Q: The target is a bacterial HNH domain-containing protein, with this sequence: MPCQLCQRPVDDLTEHHLVPRQHTRRRQLPTSETVLLCRPCHKQIHTLFDNHTLARDLNTLEQLQAEPKLQTFVAWVRKQQPHKRVRSYR

The starting design is an 88-residue minibinder: SEYDFSDLPPEIFIMYLVGWLIGDDDESEEELRSFEESALRAVNSGALKFSKELKAMAKKKIKEAMKKSKNPKKVAIAKRILRRILAQ

A model of the two together, with the target as the first chain:
């Protein structure tokens, strides 16, 4: 079950609506399909692009995968060691 | 540390830090310290190089994110990182 953007095999995948829920809700449309992303990839998308841009230009997985700033980020994140949560003293 | 920011273009690093500041993840103290250590190492070594224009972008974007952040520990870390970026 790898992240659909960066392809890292992580345990904690999140759902990204290809069309932001704010956009579909305002237009009284059904929620869009989702893709499974790791938290870094999901956060980076919403940090780089507003909901209007996502709905207009980046509303398919293929479009997200082709986006140059995301490709640069993905190349970097793939080089990072998987983060493991270490429980601290209780 | 677990992060190596040396290969990340500075513009993308700025936006990653913005997302990290605003995010609602429940990072441990060790994870927060590791993030700061890795970021400061990349800035201090010159691996992340900030032009005048990138310093202006960092100041604007990171300060906006600090206002939105609900995590005062992350805000404190981001302030220290921004100070070192601007001092470069």
């Amino acid at each position: 079950m790898p992240c659909q953007l960066c392809q890292r095999p992580v345990d904690d995948l999140t759902e990204h609506h290809l069309v932001p829920r704010q956009h579909t809700r305002r237009r009284q449309l059904p929620t869009s399909e989702t893709v499974l992303l790791c938290r870094p990839c999901h956060k980076q998308i919403h940090t780089l692009f507003d909901n209007h841009t996502l709905a207009r230009d980046l509303n398919t997985l293929e479009q997200l995968q082709a986006e140059p700033k995301l490709q640069t980020f993905v190349a970097w994140v793939r080089k990072q060691q998987p983060h493991k949560r270490v429980r601290s003293y209780r | 540390s677990e992060y190596d920011f040396s290969d990340l273009p500075p513009e993308i690093f700025i936006m990653y830090l913005v997302g990290w500041l605003i995010g609602d993840d429940d990072e441990s103290e060790e994870e927060l310290r590791s993030f700061e250590e890795s970021a400061l190492r990349a800035v201090n070594s010159g691996a992340l190089k900030f032009s005048k224009e990138l310093k202006a972008m960092a100041k604007k974007k990171i300060k906006e994110a600090m206002k939105k952040s609900k995590n005062p520990k992350k805000v404190a870390i981001a302030k220290r990182i921004l100070r070192r970026i601007l001092a470069q």

Where do they meet?

A: Mainly on a helical surface of the target, where Thr47, Leu48, Thr72, Phe73 and Trp76 lie among polar residues such as Arg39, Lys43, Gln44, Lys69, Lys79 and Gln80. The binder covers it with its N-terminal loop, its first helix and the loop that follows. All structures and outcomes here are computed predictions, untested by experiment. Each variant is compared with the template, the best design up to that point.

Q: Does Ile12Leu, in the binder's first helix, bind more tightly than the starting design?

A: Yes, it is predicted to. Isoleucine packs against the target's Lys69 and Phe73. Leucine keeps these, reaches Leu48 and Thr72, and adds a backbone hydrogen bond to Gln44. Branching farther from the backbone probably suits both the helix and this patch. The variant becomes the template.

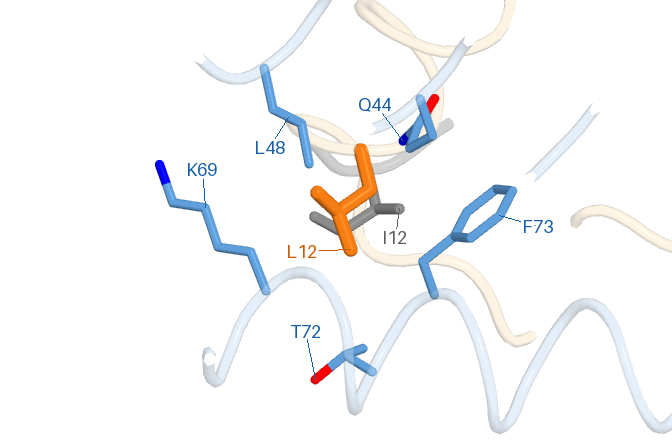
Ile12Leu near the target's Gln44, Leu48, Lys69, Thr72 and Phe73, with the old side chain gray, the new one orange and target residues blue. Each close-up shows one of several predicted models, with close polar atoms joined by dashes; the text follows the consensus of the predictions, so the two can differ.

Q: What's the effect of Asp25Glu, in the loop after that helix?

A: Neutral, as modelled. In this template, aspartate forms a salt bridge with the target's Lys43. The longer glutamate preserves it and rests against Arg39, to no evident benefit. Asp25 stays.

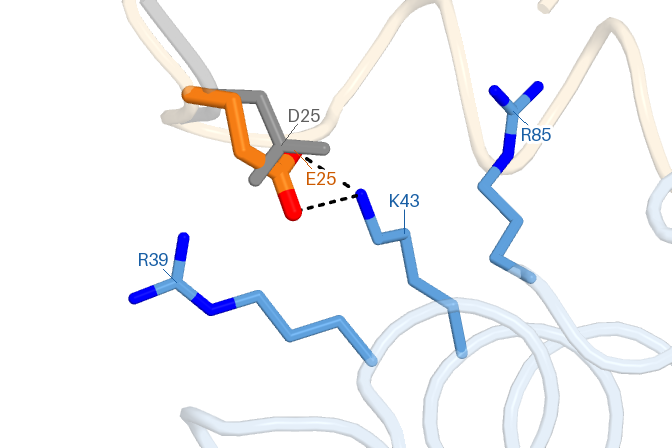
Asp25Glu with the target's Arg39, Lys43 and Arg85.

Q: Could Leu8Asp, in the N-terminal loop, weaken the interaction?

A: Yes, it is expected to weaken it greatly. Leucine packs against the target's Trp76. With aspartate, the binder's placement is too uncertain to describe contacts. A plausible cause is that a short, charged group cannot replace a hydrocarbon against the indole ring. Leu8 is kept.

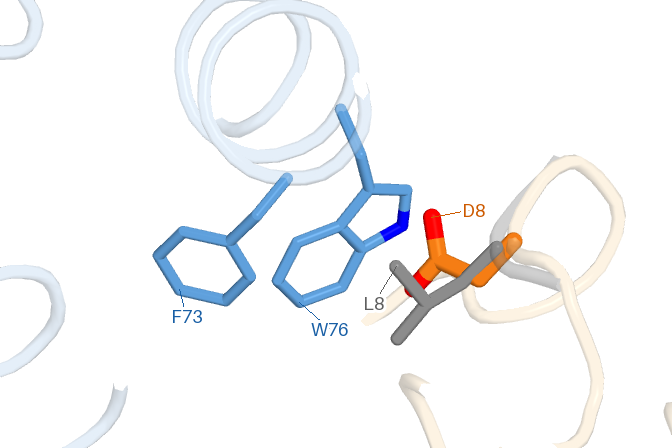
Leu8Asp, overlaid on the template's pose, beside the target's Phe73 and Trp76.

Q: If we introduced Asp25Trp, should we expect the binder to improve?

A: No, expect a decline. The salt bridge to the target's Lys43 goes. Tryptophan lies against Arg39, Arg87, Ser88 and Tyr89 and hydrogen-bonds to the Ser88 backbone. The binder shifts, and its Glu31 pairs with the target's Arg87. These additions apparently do not make up for the lost charge pair and altered pose, so the template stands.

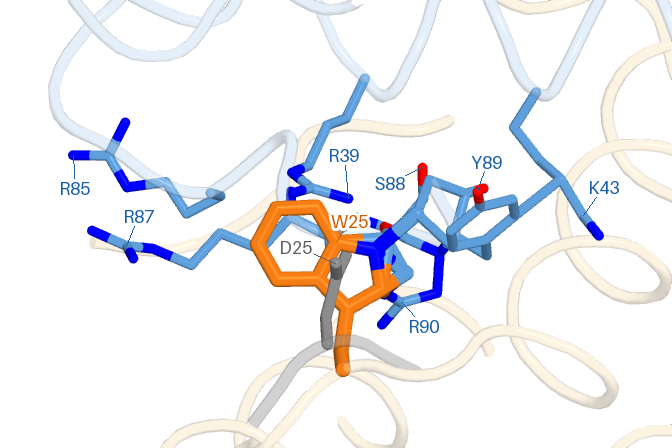
Asp25Trp among the target's Arg39, Lys43, Arg85, Arg87, Ser88, Tyr89 and Arg90.

Q: Is Val18Thr, in the first helix, an upgrade or a downgrade?

A: A predicted downgrade. Valine packs against the target's Thr47, whereas threonine only grazes it, and the binder's Leu12 loses contact with the target's Phe73. The two side chains are similar in shape, so trading a methyl for a hydroxyl probably loosens a nonpolar fit. Val18 remains.

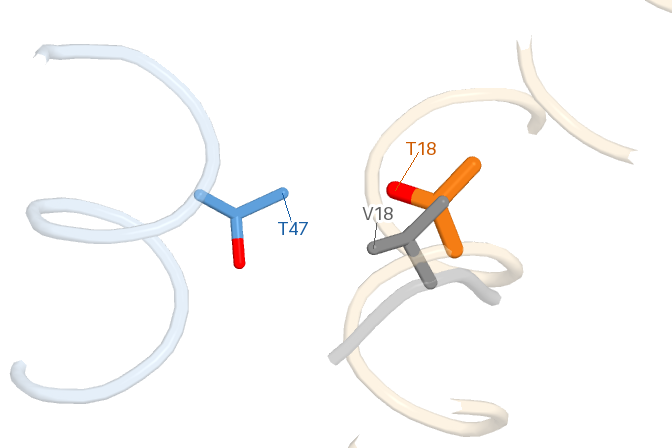
Val18Thr next to the target's Thr47.

Q: Does Ser28Asp, in the loop after the first helix, bind more tightly than the template?

A: No, about as tightly, by prediction. Neither residue holds a lasting contact with the target. Despite arginines in the vicinity, the added charge finds no stable partner, and it is not adopted.

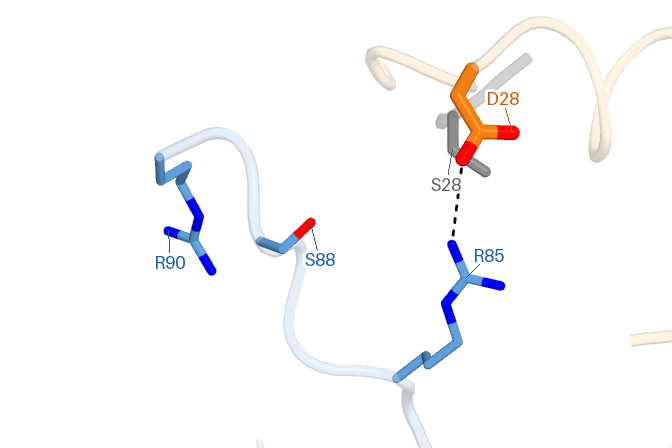
Ser28Asp with the target's Arg85, Ser88 and Arg90.

Q: What's the effect of Pro9Ser, just before the first helix?

A: Strongly negative, in the prediction. Proline sits against the target's Thr72. Serine makes no persistent contact, and the binder's Leu12 comes away from the target's Phe73. The proline ring likely provides both a nonpolar surface and a stiff backbone that positions the helix. Pro9 stays.

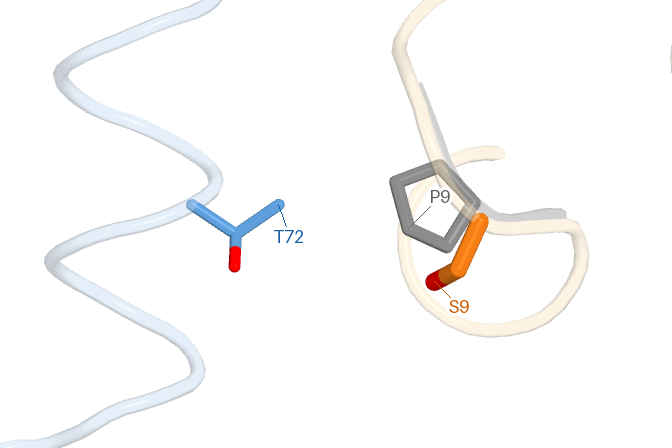
Pro9Ser beside the target's Thr72.

Q: Could Tyr16His, in the first helix, weaken the interaction?

A: Yes, it likely weakens it. Tyrosine packs against the target's Phe73 and Trp76, while histidine keeps only Phe73. Its smaller, more polar ring seems less able to span this aromatic pair. The template is unchanged.

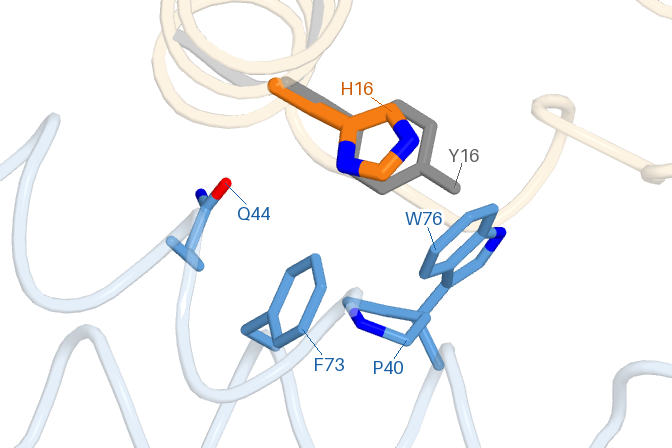
Tyr16His with the target's Pro40, Gln44, Phe73 and Trp76.

Q: Should we expect Met15Pro, in the same helix, to improve the binder?

A: Yes, improvement is expected. Proline retains methionine's packing against the target's Thr47 and Leu48 and adds a backbone hydrogen bond to Thr47. The binder's Tyr16 gains a backbone hydrogen bond to the target's Gln44, and its Asp24 a salt bridge to Arg39, although its Glu11 loses the bridge to Lys69. Proline usually disrupts helices, but here its compact ring may let the backbone settle closer to the target. This becomes the template, with Leu12 and Pro15.

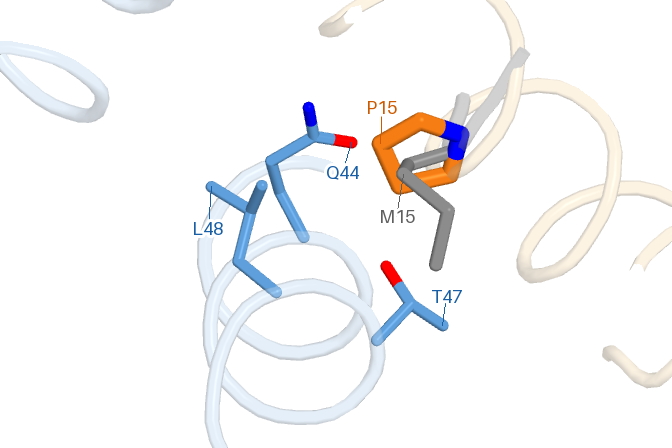
Met15Pro near the target's Gln44, Thr47 and Leu48.

Q: For binding, is Tyr16Phe an upgrade or a downgrade?

A: An upgrade, as computed. Both residues pack against the target's Phe73 and Trp76 and make the backbone hydrogen bond to Gln44. The binder's Tyr3 now also touches the target's Gln80. The contacts at position 16 do not explain the gain, though removing the hydroxyl may avoid the cost of burying a polar group. Phe16 joins the template.

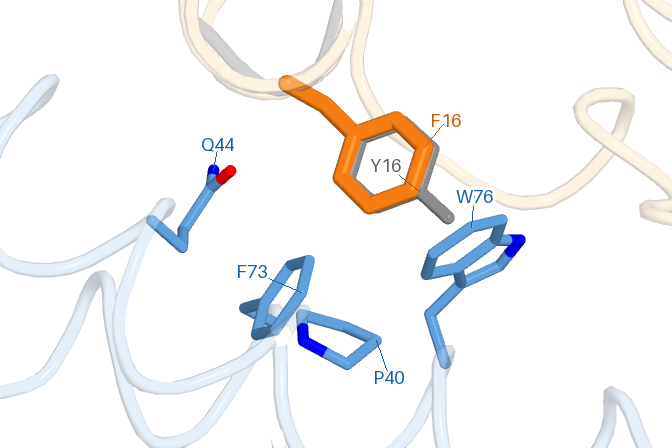
Tyr16Phe with the target's Pro40, Gln44, Phe73 and Trp76.

Q: Does Asp4Asn, in the N-terminal loop, bind more tightly than the template?

A: No, the modelled binding is much the same. Either residue makes backbone hydrogen bonds with the target's Trp76 and Gln80, which presumably explains why the side chain's charge matters little. Asp4 is retained.

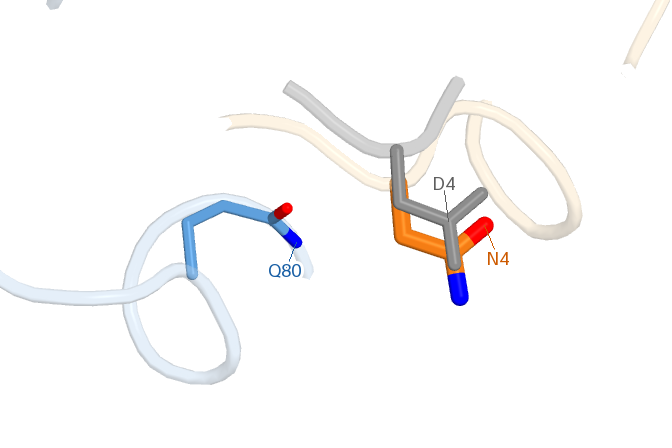
Asp4Asn beside the target's Gln80.

Q: What's the effect of Tyr3Glu, in that same loop?

A: Negative, by a large predicted margin. Tyrosine packs against the target's Trp76 and Gln80. Glutamate loses Trp76 and only brushes Gln80. A flexible, charged chain appears to be a poor stand-in for a broad ring here, and Tyr3 stays.

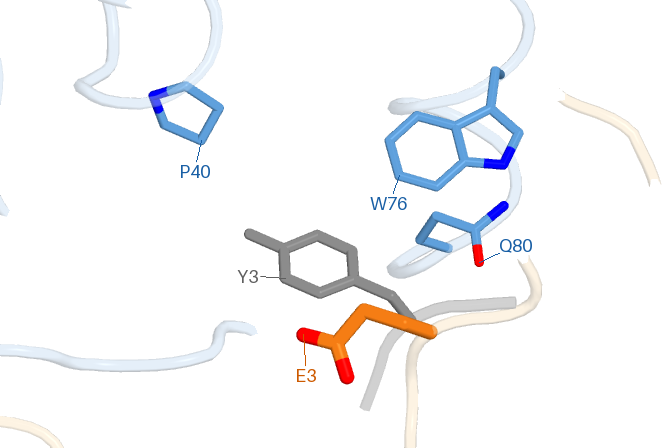
Tyr3Glu with the target's Pro40, Trp76 and Gln80.

Q: Could Leu12Phe weaken the interaction?

A: Yes, it likely weakens it severely. Phenylalanine keeps the target's Lys69 and Thr72 but gives up leucine's packing with Leu48 and Phe73 and the backbone hydrogen bond to Gln44. The binder's Asp24 also loses its salt bridge to the target's Arg39. Together with the isoleucine result, this suggests that shape matters as well as hydrophobicity, and that the ring is too bulky. Leu12 remains.

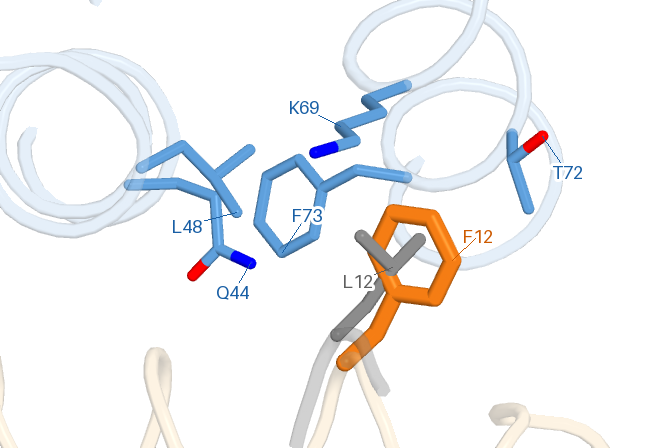
Leu12Phe among the target's Gln44, Leu48, Lys69, Thr72 and Phe73.

Q: If we introduced Phe16Val, should we expect an improvement?

A: No, expect a steep decline. Valine still touches the target's Phe73, but loses Trp76 and the backbone hydrogen bond to Gln44. The binder shifts: its Tyr3 leaves the target's Gln80, and its Leu12 loses Gln44 and Phe73. A short, branched side chain probably cannot support the helix in its former position. Phe16 is kept.

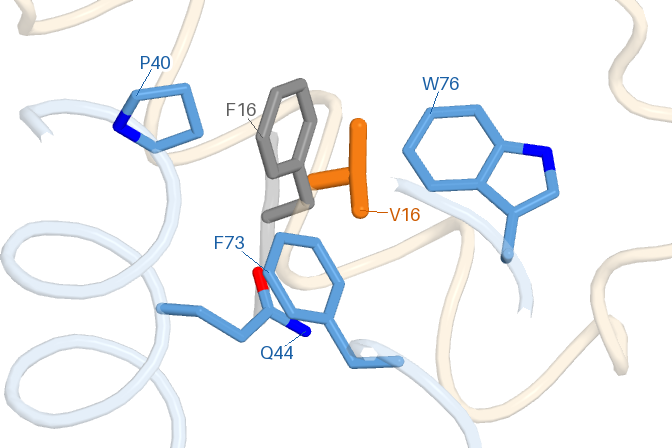
Phe16Val with the target's Pro40, Gln44, Phe73 and Trp76.

Q: Is Phe16Leu an upgrade or a downgrade?

A: A downgrade in the model, though milder than valine. Leucine preserves the backbone hydrogen bond to the target's Gln44 and the packing with Trp76, but misses Phe73. It seems to lack the breadth to cover both target rings, so the template holds.

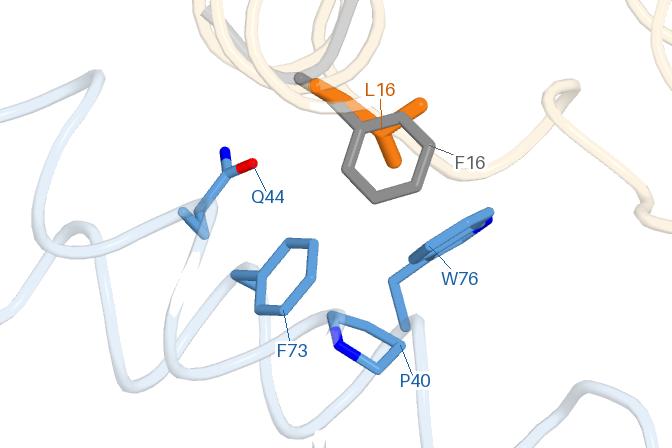
Phe16Leu with the target's Pro40, Gln44, Phe73 and Trp76.

Q: Does Asp25Glu bind more tightly when made in the present template?

A: No, it is predicted to bind about equally. Aspartate now forms salt bridges with the target's Arg39 and Lys43. Glutamate keeps the Lys43 bridge and simply packs against Arg39. Either acid appears adequate, and Asp25 stays.

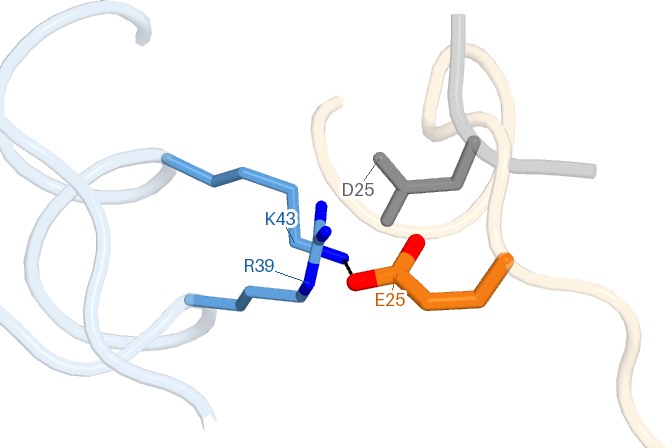
Asp25Glu beside the target's Arg39 and Lys43.

Q: What's the effect of Phe16Ser on binding?

A: Sharply negative, as modelled. Serine keeps the backbone hydrogen bond to the target's Gln44 and adds another hydrogen bond to that residue. However, packing with Phe73 and Trp76 disappears, and the binder's Tyr3 loses the target's Gln80. The extra polar contact apparently cannot replace the ring, and the substitution is dropped.

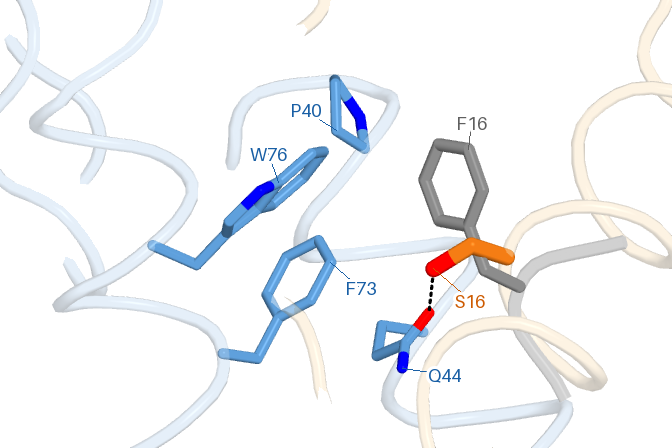
Phe16Ser with the target's Pro40, Gln44, Phe73 and Trp76.

Q: Which design comes out best overall?

A: The one carrying Ile12Leu, Met15Pro and Tyr16Phe. It is predicted to bind far better than the starting design, with a confidently modelled interface. Its sequence is: SEYDFSDLPPELFIPFLVGWLIGDDDESEEELRSFEESALRAVNSGALKFSKELKAMAKKKIKEAMKKSKNPKKVAIAKRILRRILAQ

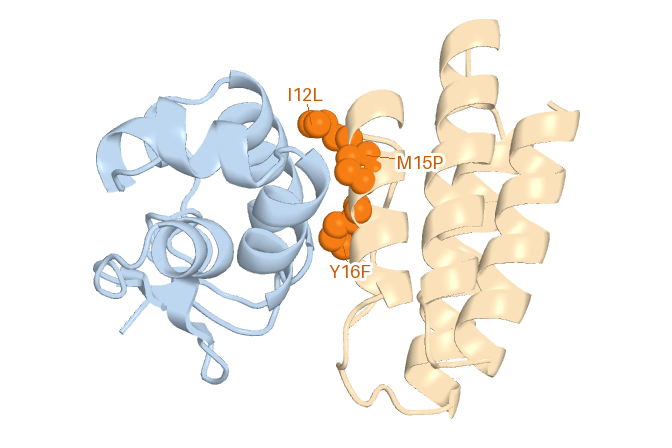
The final complex, with the target pale blue, the binder pale orange and the side chains that differ from the start shown as orange spheres.

Q: What does this target want from a binder?

A: The predictions favor a well-fitted nonpolar face. On the binder's first helix, that means leucine at 12 against the target's Leu48, Lys69, Thr72 and Phe73, and phenylalanine at 16 across Phe73 and Trp76. Proline at 15 and valine at 18 cover the area around the target's Thr47, and backbone hydrogen bonds tie the helix to Gln44 and Thr47. In the binder's N-terminal loop, Tyr3 and Leu8 should stay against the target's Trp76, and Pro9 against Thr72.

At the edge, the predictions favor an acid of either length at binder position 25, facing the target's Arg39 and Lys43. Positions 4 and 28 tolerate the charge changes tried. They disfavor the polar or charged replacements at 3, 8, 9 and 18, a bulky ring at 12 or 25, and a smaller or more polar side chain than phenylalanine at 16.